The target is a hydrogenase expression/formation protein from Mesorhizobium.

Target sequence: MPSYLVRVLREQMRLPIVDEASIDTFLAPAADKAEHAILFFTGDPALRPEADDVAVVLPELLRAFPGRVRGAIVLRAAEDKLKPRFNVVVMPSLVVTRGAQPLGVIGKIRDWSEYMEKIGNWLSADAPVMAASGGSKVEITHAGNQIAR

Starting nanobody, numbered sequentially along the chain: QVQLQESGGGLVQAGGSLRLSCAASGNDFDKYVFGWYRQAPGKERELVASISDDGDTLYADSVKGRFTISRDNAKNTVYLQMNSLKPEDTAVYYCAAYDDDVLDNYNTWLSDSVYWGQGTQVTVSS

Backbone model:
């Protein structure tokens, strides 16, 4: 069961709920939609009380980046299927994307300044995307040997 | 700093089971996220499973339902129970630990902020 505050996000703020069937439509580019998104993986709020803290912060993050990010809540039943695609293991988490590509994951609750710093950096045009982890390989490279292209 | 040592690898017939252990030494075991990775000859290292400090788990699709990751904070040890093993599971298995604050290309599984074990060989014969 989602917590009271997570239900408030769904019912009063009308954030979309996404699952494995709808997430690509939500993330798809459109001329009238922000390029970036924040996806909220809640976990079980009864076992992860920080989910309520993140639920309080998420509307403020959306307001702090006006016109630049869209928000969505991941349906609880879809979390296990979607975790590998977005590199999510810690619950709760916020995933920031550019289109369908994950840019970064913030686990648990953090100070406001950390949210602003990390999300601000990820919204830049040059932010590198994360590799998918589910069924995909992880490239192992030395930091000094990578060629930027 | 944390040091990691894997054990429990070996030769097993297809359909068999093994349990890998990852003993962690150092402080603050409770705060790390742990993962098991594997690398087959000629392939890149891939995530198999991970477990957060609070016990949330992530599995690669190829192992879901067959492998179970767990942690015992009292023993500073992470386990990978591998059931219904297949020849394609043959690889060197590595334990990894990282801070669970933020993940991106700057703090991903490939960065210097991830601590790795030495690896243990698992060989599954047909």
């Amino acid at each position: 069961m989602p917590s009271y505050l997570v239900r408030v996000l769904r019912e009063q703020m009308r954030l979309p709920i996404v699952d494995e069937a709808s997430i690509d439509t939500f993330l798809a580019p459109a001329a009238d939609k922000a390029e970036h998104a924040i996806l909220f993986f809640t976990g079980d709020p009864a076992l992860r009380p920080e989910a309520d803290d993140v639920a309080v912060v998420l509307p403020e993050l959306l307001r702090a980046f006006p016109g630049r990010v869209r928000g969505a809540i991941v349906l609880r039943a879809a979390e296990d299927k979607l975790k590998p695609r977005f590199n999510v293991v810690v619950m709760p988490s916020l995933v920031v994307t550019r289109g369908a590509q994950p840019l970064g994951v913030i686990g648990k609750i953090r100070d406001w300044s950390e949210y602003m710093e990390k999300i601000g950096n990820w919204l830049s045009a040059d932010a590198p995307v994360m590799a998918a982890s589910g069924g995909s390989k992880v490239e192992i490279t030395h930091a000094g040997n990578q060629i930027a292209r | 700093q944390v040091q990691l040592q894997e054990s429990g690898g070996g030769l097993v017939q297809a359909g068999g089971s093994l349990r890998l252990s990852c003993a962690a030494s150092g402080n603050d075991f409770d705060k790390y996220v742990f993962g098991w990775y594997r690398q087959a000859p000629g392939k890149e290292r891939e995530l198999v499973a991970s477990i957060s400090d609070d016990g949330d788990t992530l599995y690669a699709d190829s192992v879901k339902g067959r492998f179970t990751i767990s942690r015992d904070n009292a023993k500073n040890t992470v386990y990978l129970q591998m059931n219904s093993l297949k020849p394609e599971d043959t690889a060197v298995y590595y334990c990894a630990a990282y801070d669970d604050d933020v993940l991106d290309n700057y703090n991903t599984w490939l960065s210097d902020s991830v601590y790795w074990g030495q690896g243990t060989q698992v060989t599954v014969s047909s």

Structures and outcomes alike are computed rather than measured, with each effect drawn from a comparison of predicted interfaces.

The first candidate swaps asparagine 105 to isoleucine in the binder's CDR3. Asn105 rests on target Pro128 and hydrogen-bonds to the backbone of Val129. Where this swap is made, predicted affinity slips, so the starting design remains the parent, the best design so far. The binder shifts, and Ile105 only grazes target Asn87. In this pose, the greasy side chain apparently finds little to pack against.

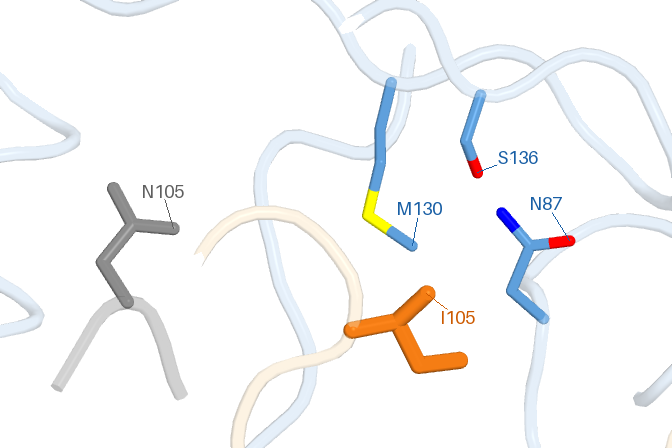
Asparagine 105 (gray, old binder overlaid on the new pose) to isoleucine (orange), with target Asn87, Met130 and Ser136 (blue). In every panel, a dashed line is a polar contact in that particular model; some don't hold up in repeat predictions, and the text doesn't count them.

Next comes leucine 58 to threonine in CDR2, where the leucine lies against target Lys83, Pro84 and Val89. Benchmarked against the parent, this candidate ranks lower for predicted binding and is dropped. Thr58 hydrogen-bonds to the backbone of target Val88 but loses Val89, and the pose moves. A smaller, polar side chain probably covers this hydrophobic patch less well.

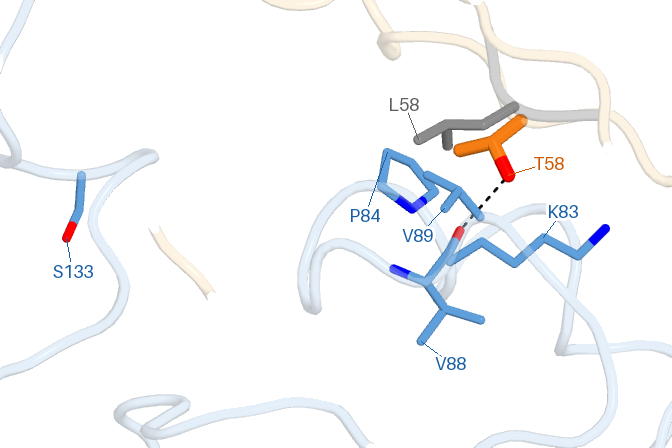
Leucine 58 to threonine, with target Lys83, Pro84, Val88 and Val89.

Aspartate 56 to glutamate alters a CDR2 residue that forms a salt bridge with target Arg48 and touches Met91. The modelled association is far weaker than the parent's, and the swap is discarded. No reliable pose emerges. Since the charge is unchanged, side-chain length may matter here.

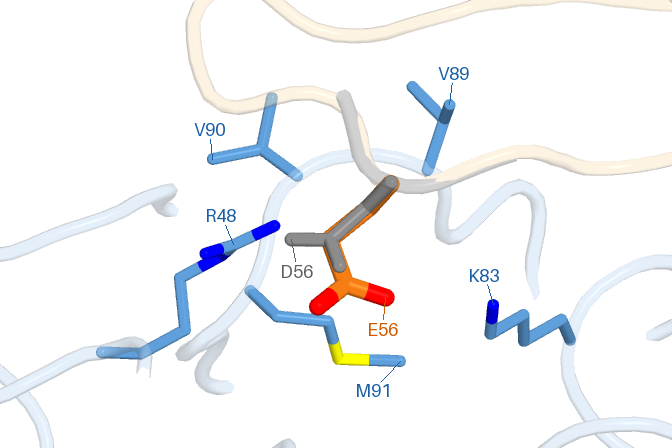
Aspartate 56 to glutamate, overlaid on the parent's pose, with target Arg48 and Met91.

Threonine 108 to leucine changes a CDR3 residue with no consistent target contact. In comparison to the parent, the candidate shows a predicted gain in affinity and becomes the new parent. Leu108 makes no lasting contact either, and binder Asn105 loses its hydrogen bond to target Val129. The contacts do not explain the gain.

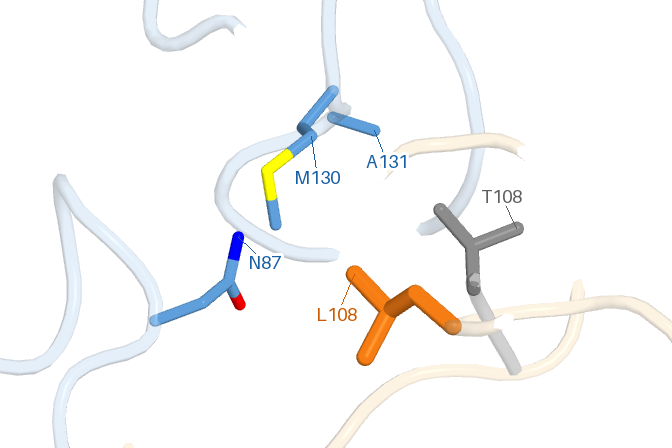
Threonine 108 to leucine, with target Asn87, Met130 and Ala131.

Two CDR2 swaps follow together, isoleucine 51 to valine and glycine 55 to arginine. The old residues just brush target Val89 and Arg48, respectively. Seemingly, the candidate's computed affinity is lower, and the parent stays. The pose shifts, with Val51 still brushing Val89 and Arg55 finding no stable partner. Losing glycine's flexibility or adding positive charge near target Arg48 could be responsible, but neither swap is tested alone.

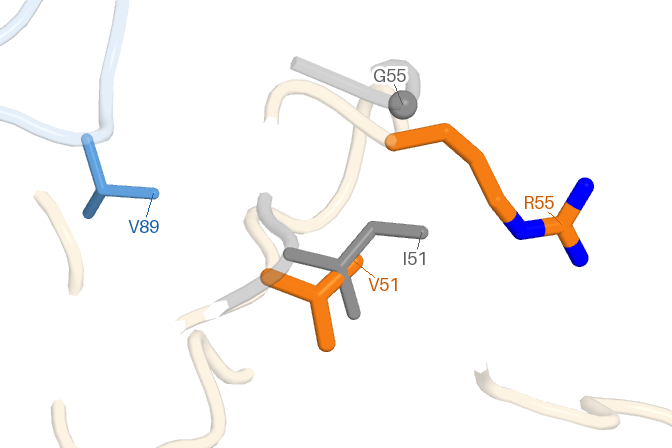
Isoleucine 51 to valine and glycine 55 to arginine, with target Val89.

Another candidate combines aspartate 101 to tyrosine with asparagine 105 to isoleucine, both in CDR3. Asp101 touches target Val90, shares a backbone hydrogen bond with Gly107 and forms a salt bridge with Arg110, while Asn105 rests on Pro128. With both swaps, the modelled complex seems more tightly bound, and it becomes the parent.

The binder repositions. Tyr101 gives up the salt bridge but keeps the other contacts and adds packing on target Lys108. Ile105 now lies against target Asn87 and the strand from Pro102 to Val105. Binder residues 105 and 106 both form backbone hydrogen bonds with target Leu103, and framework Tyr37 hydrogen-bonds to target Asn87. This closer fit along the strand likely outweighs several lost CDR2 contacts. Ile105 did poorly on its own earlier, so its value appears to depend on context, and neither swap can take sole credit.

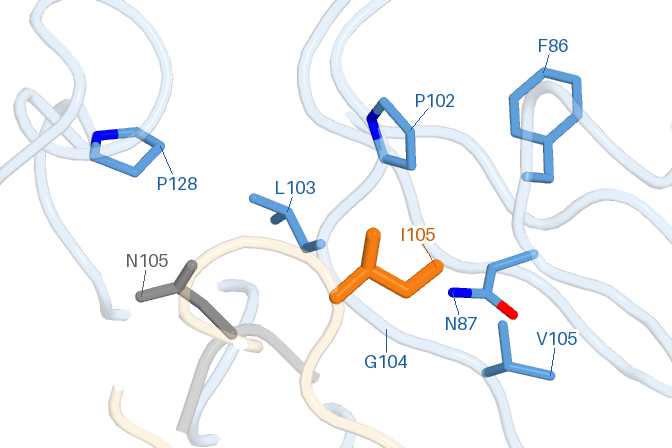
Asparagine 105 to isoleucine, with target Asn87 and Pro102 through Val105.

Tyrosine 101 to isoleucine replaces the binder ring that lies on target Val90, Gly107 and Lys108. Predicted affinity falls sharply, and Tyr101 is kept. In a shifted pose, Ile101 preserves the backbone bond to Gly107 but packs on Arg110 instead. A short, branched side chain probably cannot cover the same surface as the flat ring.

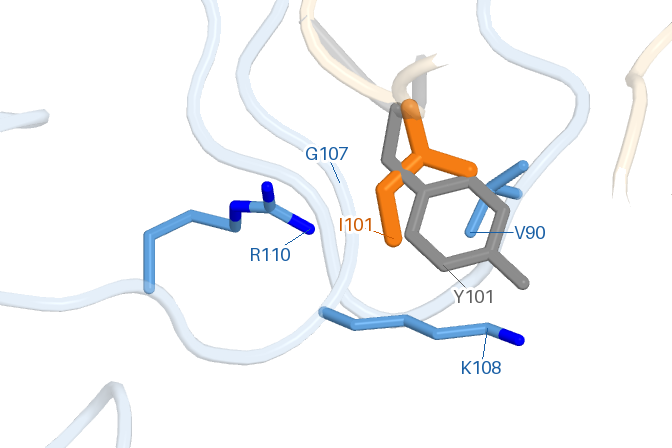
Tyrosine 101 to isoleucine, with target Val90, Gly107, Lys108 and Arg110.

Tyrosine 106 to phenylalanine removes the hydroxyl from a CDR3 residue that touches target Leu103 and Trp122. The candidate ranks about level with the parent for predicted binding and is not adopted. Phe106 keeps the backbone bond to Leu103, while its ring settles on target Gln101, Pro128 and Met130. The hydroxyl appears dispensable.

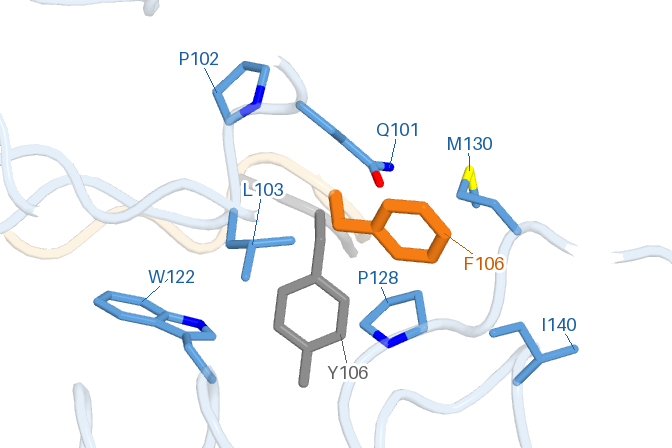
Tyrosine 106 to phenylalanine, with target Gln101, Leu103, Trp122, Pro128 and Met130.

Aspartate 104 to valine changes a CDR3 residue that hydrogen-bonds to target Trp122. The modelled interaction is about as strong as in the parent, which stays. Val104 packs on the same tryptophan, and CDR2 gains salt bridges to target Arg48 and Lys108. These may offset the lost hydrogen bond.

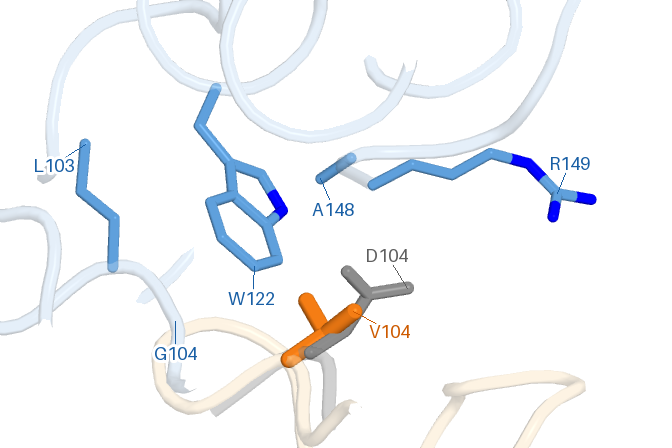
Aspartate 104 to valine, with target Leu103, Gly104 and Trp122.

Aspartate 56 to threonine neutralizes the binder's salt-bridge partner for target Arg48. The candidate shows a large predicted loss of affinity and is set aside. Thr56 scarcely reaches Arg48, the pose moves, and binder Asp54 loses its salt bridge to target Lys108. Taken with the glutamate result, this suggests that the site needs both aspartate's charge and its length.

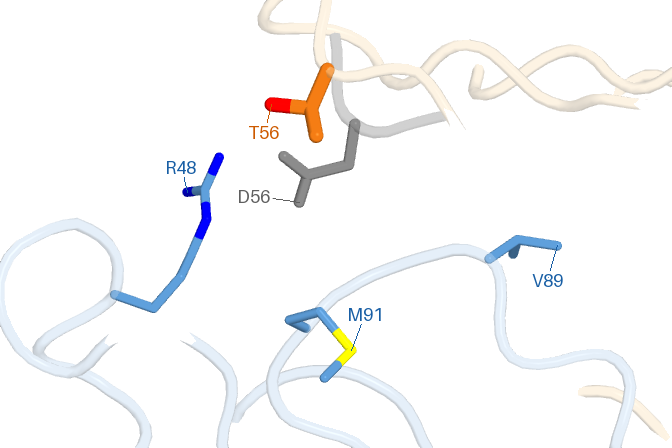
Aspartate 56 to threonine, with target Arg48, Val89 and Met91.

Tyrosine 106 to arginine is paired with asparagine 107 to aspartate in CDR3. Tyr106 contacts target Leu103 and Trp122, and Asn107 touches Met130. Computed affinity seems roughly the same, so the parent stands. Arg106 still packs on Leu103 but loses the backbone bond and sits near the like-charged target Arg98, while Asp107 has no regular partner. New CDR2 contacts may compensate, and both positions look tolerant.

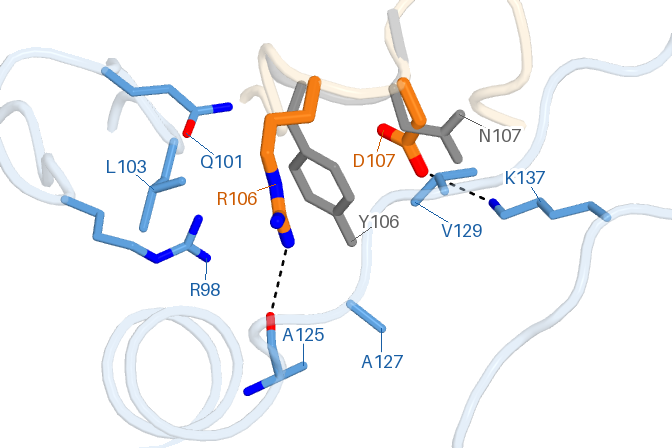
Tyrosine 106 to arginine and asparagine 107 to aspartate, with target Arg98, Gln101 and Leu103.

Tyrosine 98 to tryptophan comes with tyrosine 101 to valine, also in CDR3. Tyr98 grazes target Val89, and Tyr101 covers Val90, Gly107 and Lys108. The modelled complex seems much more loosely bound, and neither swap is kept. Trp98 finds no steady contact. Val101 holds Gly107 and Lys108 but trades Val90 for Arg110. That echoes isoleucine at this position, although the tryptophan may share the blame.

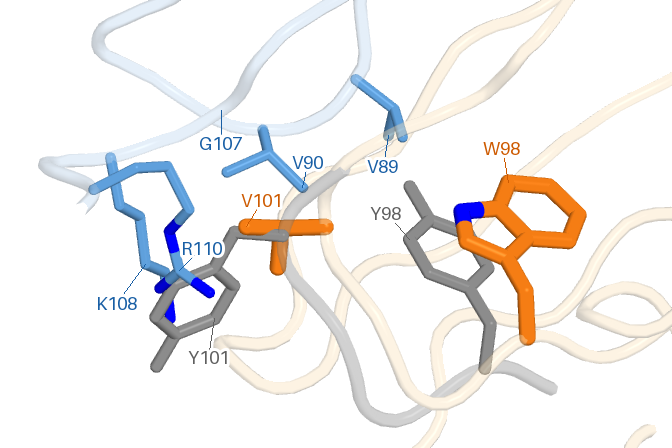
Tyrosine 98 to tryptophan and tyrosine 101 to valine, with target Val89, Val90, Gly107, Lys108 and Arg110.

Serine 52 to phenylalanine enlarges a CDR2 residue that sits against target Val89. Predicted affinity drops steeply, and the serine stays. The candidate has no dependable pose. The ring may be too bulky for the space, or the serine's hydroxyl may help shape the loop.

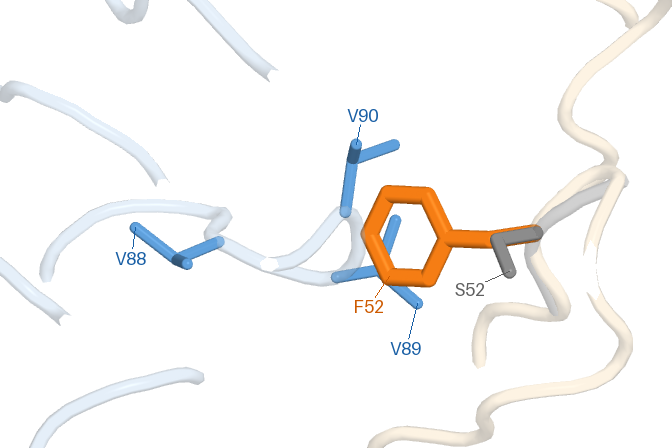
Serine 52 to phenylalanine, overlaid on the parent's pose, with target Val88, Val89 and Val90.

Leucine 58 to isoleucine reshapes the CDR2 side chain that now touches target Lys83, Pro84, Asn87 and Val89. This candidate ranks higher for predicted binding and takes over as the parent. Ile58 keeps all those contacts and adds target Val88, while a shift in pose brings framework Leu47 onto target Pro84. Threonine has the same branching yet fared worse, so hydrophobic bulk and shape probably both count.

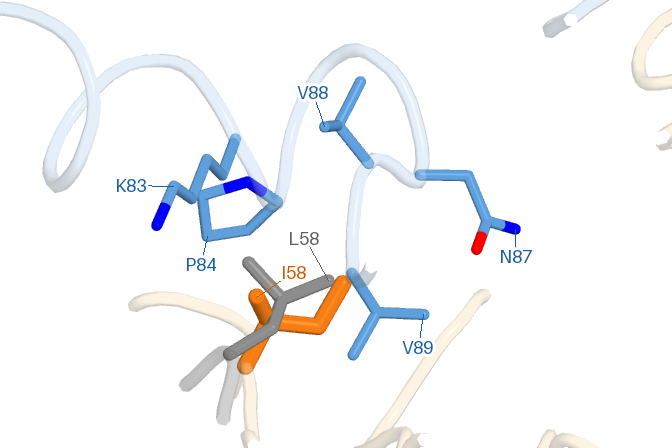
Leucine 58 to isoleucine, with target Lys83, Pro84, Asn87, Val88 and Val89.

Aspartate 56 to tryptophan is combined with aspartate 100 to tryptophan. These binder aspartates form salt bridges with target Arg48 and Arg110, respectively, though Asp100 also lies near the like-charged Glu114. The predicted interaction is far weaker, and the parent stays. No credible pose is found. Replacing both salt bridges with bulky rings is the likely cause, but since smaller changes at 56 were already costly, this says little about position 100 alone.

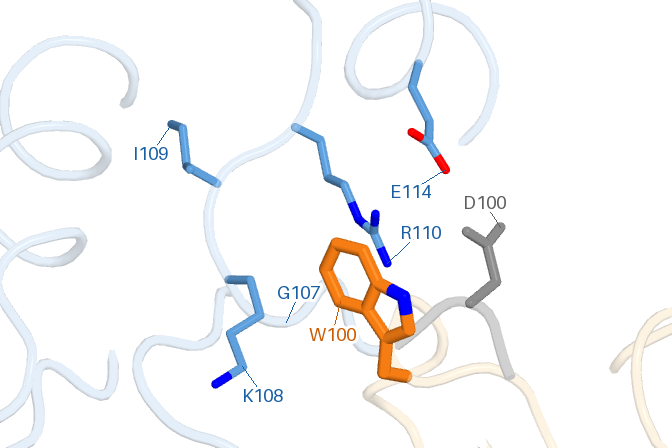
Aspartate 100 to tryptophan, overlaid on the parent's pose, with target Lys108, Arg110 and Glu114.

Isoleucine 105 to proline alters the binder residue that packs on target Asn87 and Pro102 through Val105, with a backbone bond to Leu103. The candidate shows a large loss of predicted affinity and is dropped. Pro105 ends up on target Pro128 and Met130, and the displaced binder loses its Tyr37 and Leu47 contacts. Proline has a constrained backbone and no amide hydrogen, which probably prevents pairing with the strand.

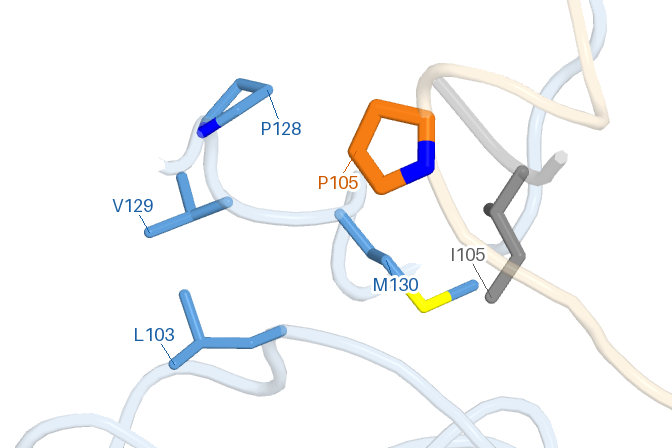
Isoleucine 105 to proline, with the old binder overlaid on the new pose, and target Leu103, Pro128 and Met130.

Serine 52 to alanine is tried with leucine 108 to threonine. Binder Ser52 rests on target Val89, and Leu108 lightly touches Asn87. Computed affinity seems far lower, so the parent is retained. No trustworthy pose results. Removing the serine's hydroxyl and undoing the earlier gain at 108 could each contribute.

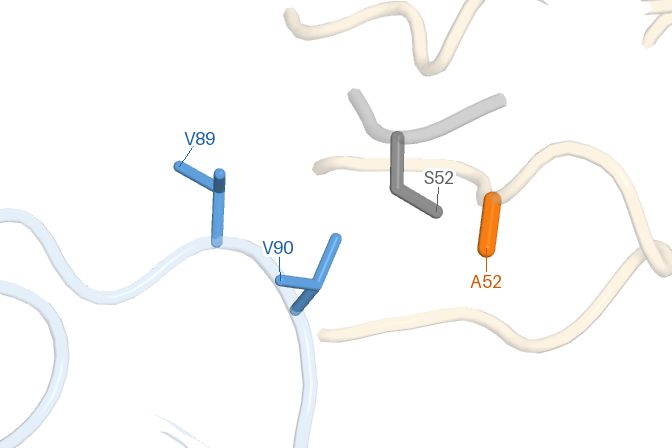
Serine 52 to alanine, with target Val89 and Val90.

The best design overall carries leucine 58 to isoleucine, aspartate 101 to tyrosine, asparagine 105 to isoleucine and threonine 108 to leucine. It is predicted to bind far better than the starting nanobody, with a confidently modelled interface.

Final sequence: QVQLQESGGGLVQAGGSLRLSCAASGNDFDKYVFGWYRQAPGKERELVASISDDGDTIYADSVKGRFTISRDNAKNTVYLQMNSLKPEDTAVYYCAAYDDYVLDIYNLWLSDSVYWGQGTQVTVSS

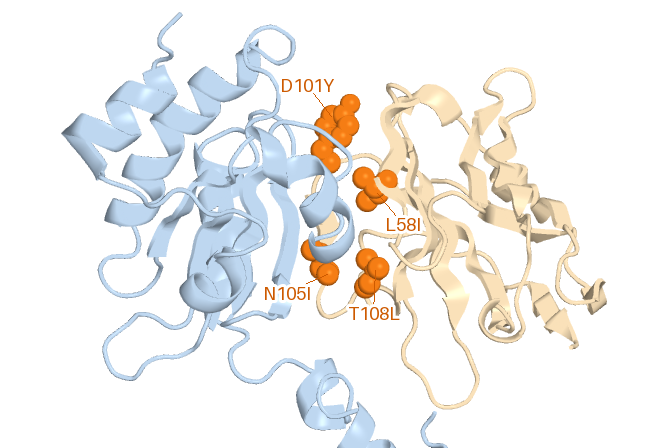
The final complex, with the target pale blue, the binder pale orange and the swapped side chains as orange spheres.

The predictions favor a CDR3 that pairs its backbone with the target strand at Leu103, Val105 and Gly107. Along it, they prefer an aromatic ring at binder position 101, over target Val90 and Lys108, together with isoleucine at 105. In CDR2, they favor isoleucine at 58 on the patch around target Pro84 and Val89, serine at 52, and aspartate at 56 facing target Arg48. Binder Asp54 and Asp100 supply further salt bridges to target Lys108 and Arg110, though neither is tested alone. Leucine is preferred at binder position 108 for reasons that remain unclear, while 104, 106 and 107 tolerate the changes tried. The predictions argue against replacing Asp56, even with glutamate, and against bulk at 52, threonine at 58, short branched side chains at 101 and proline at 105.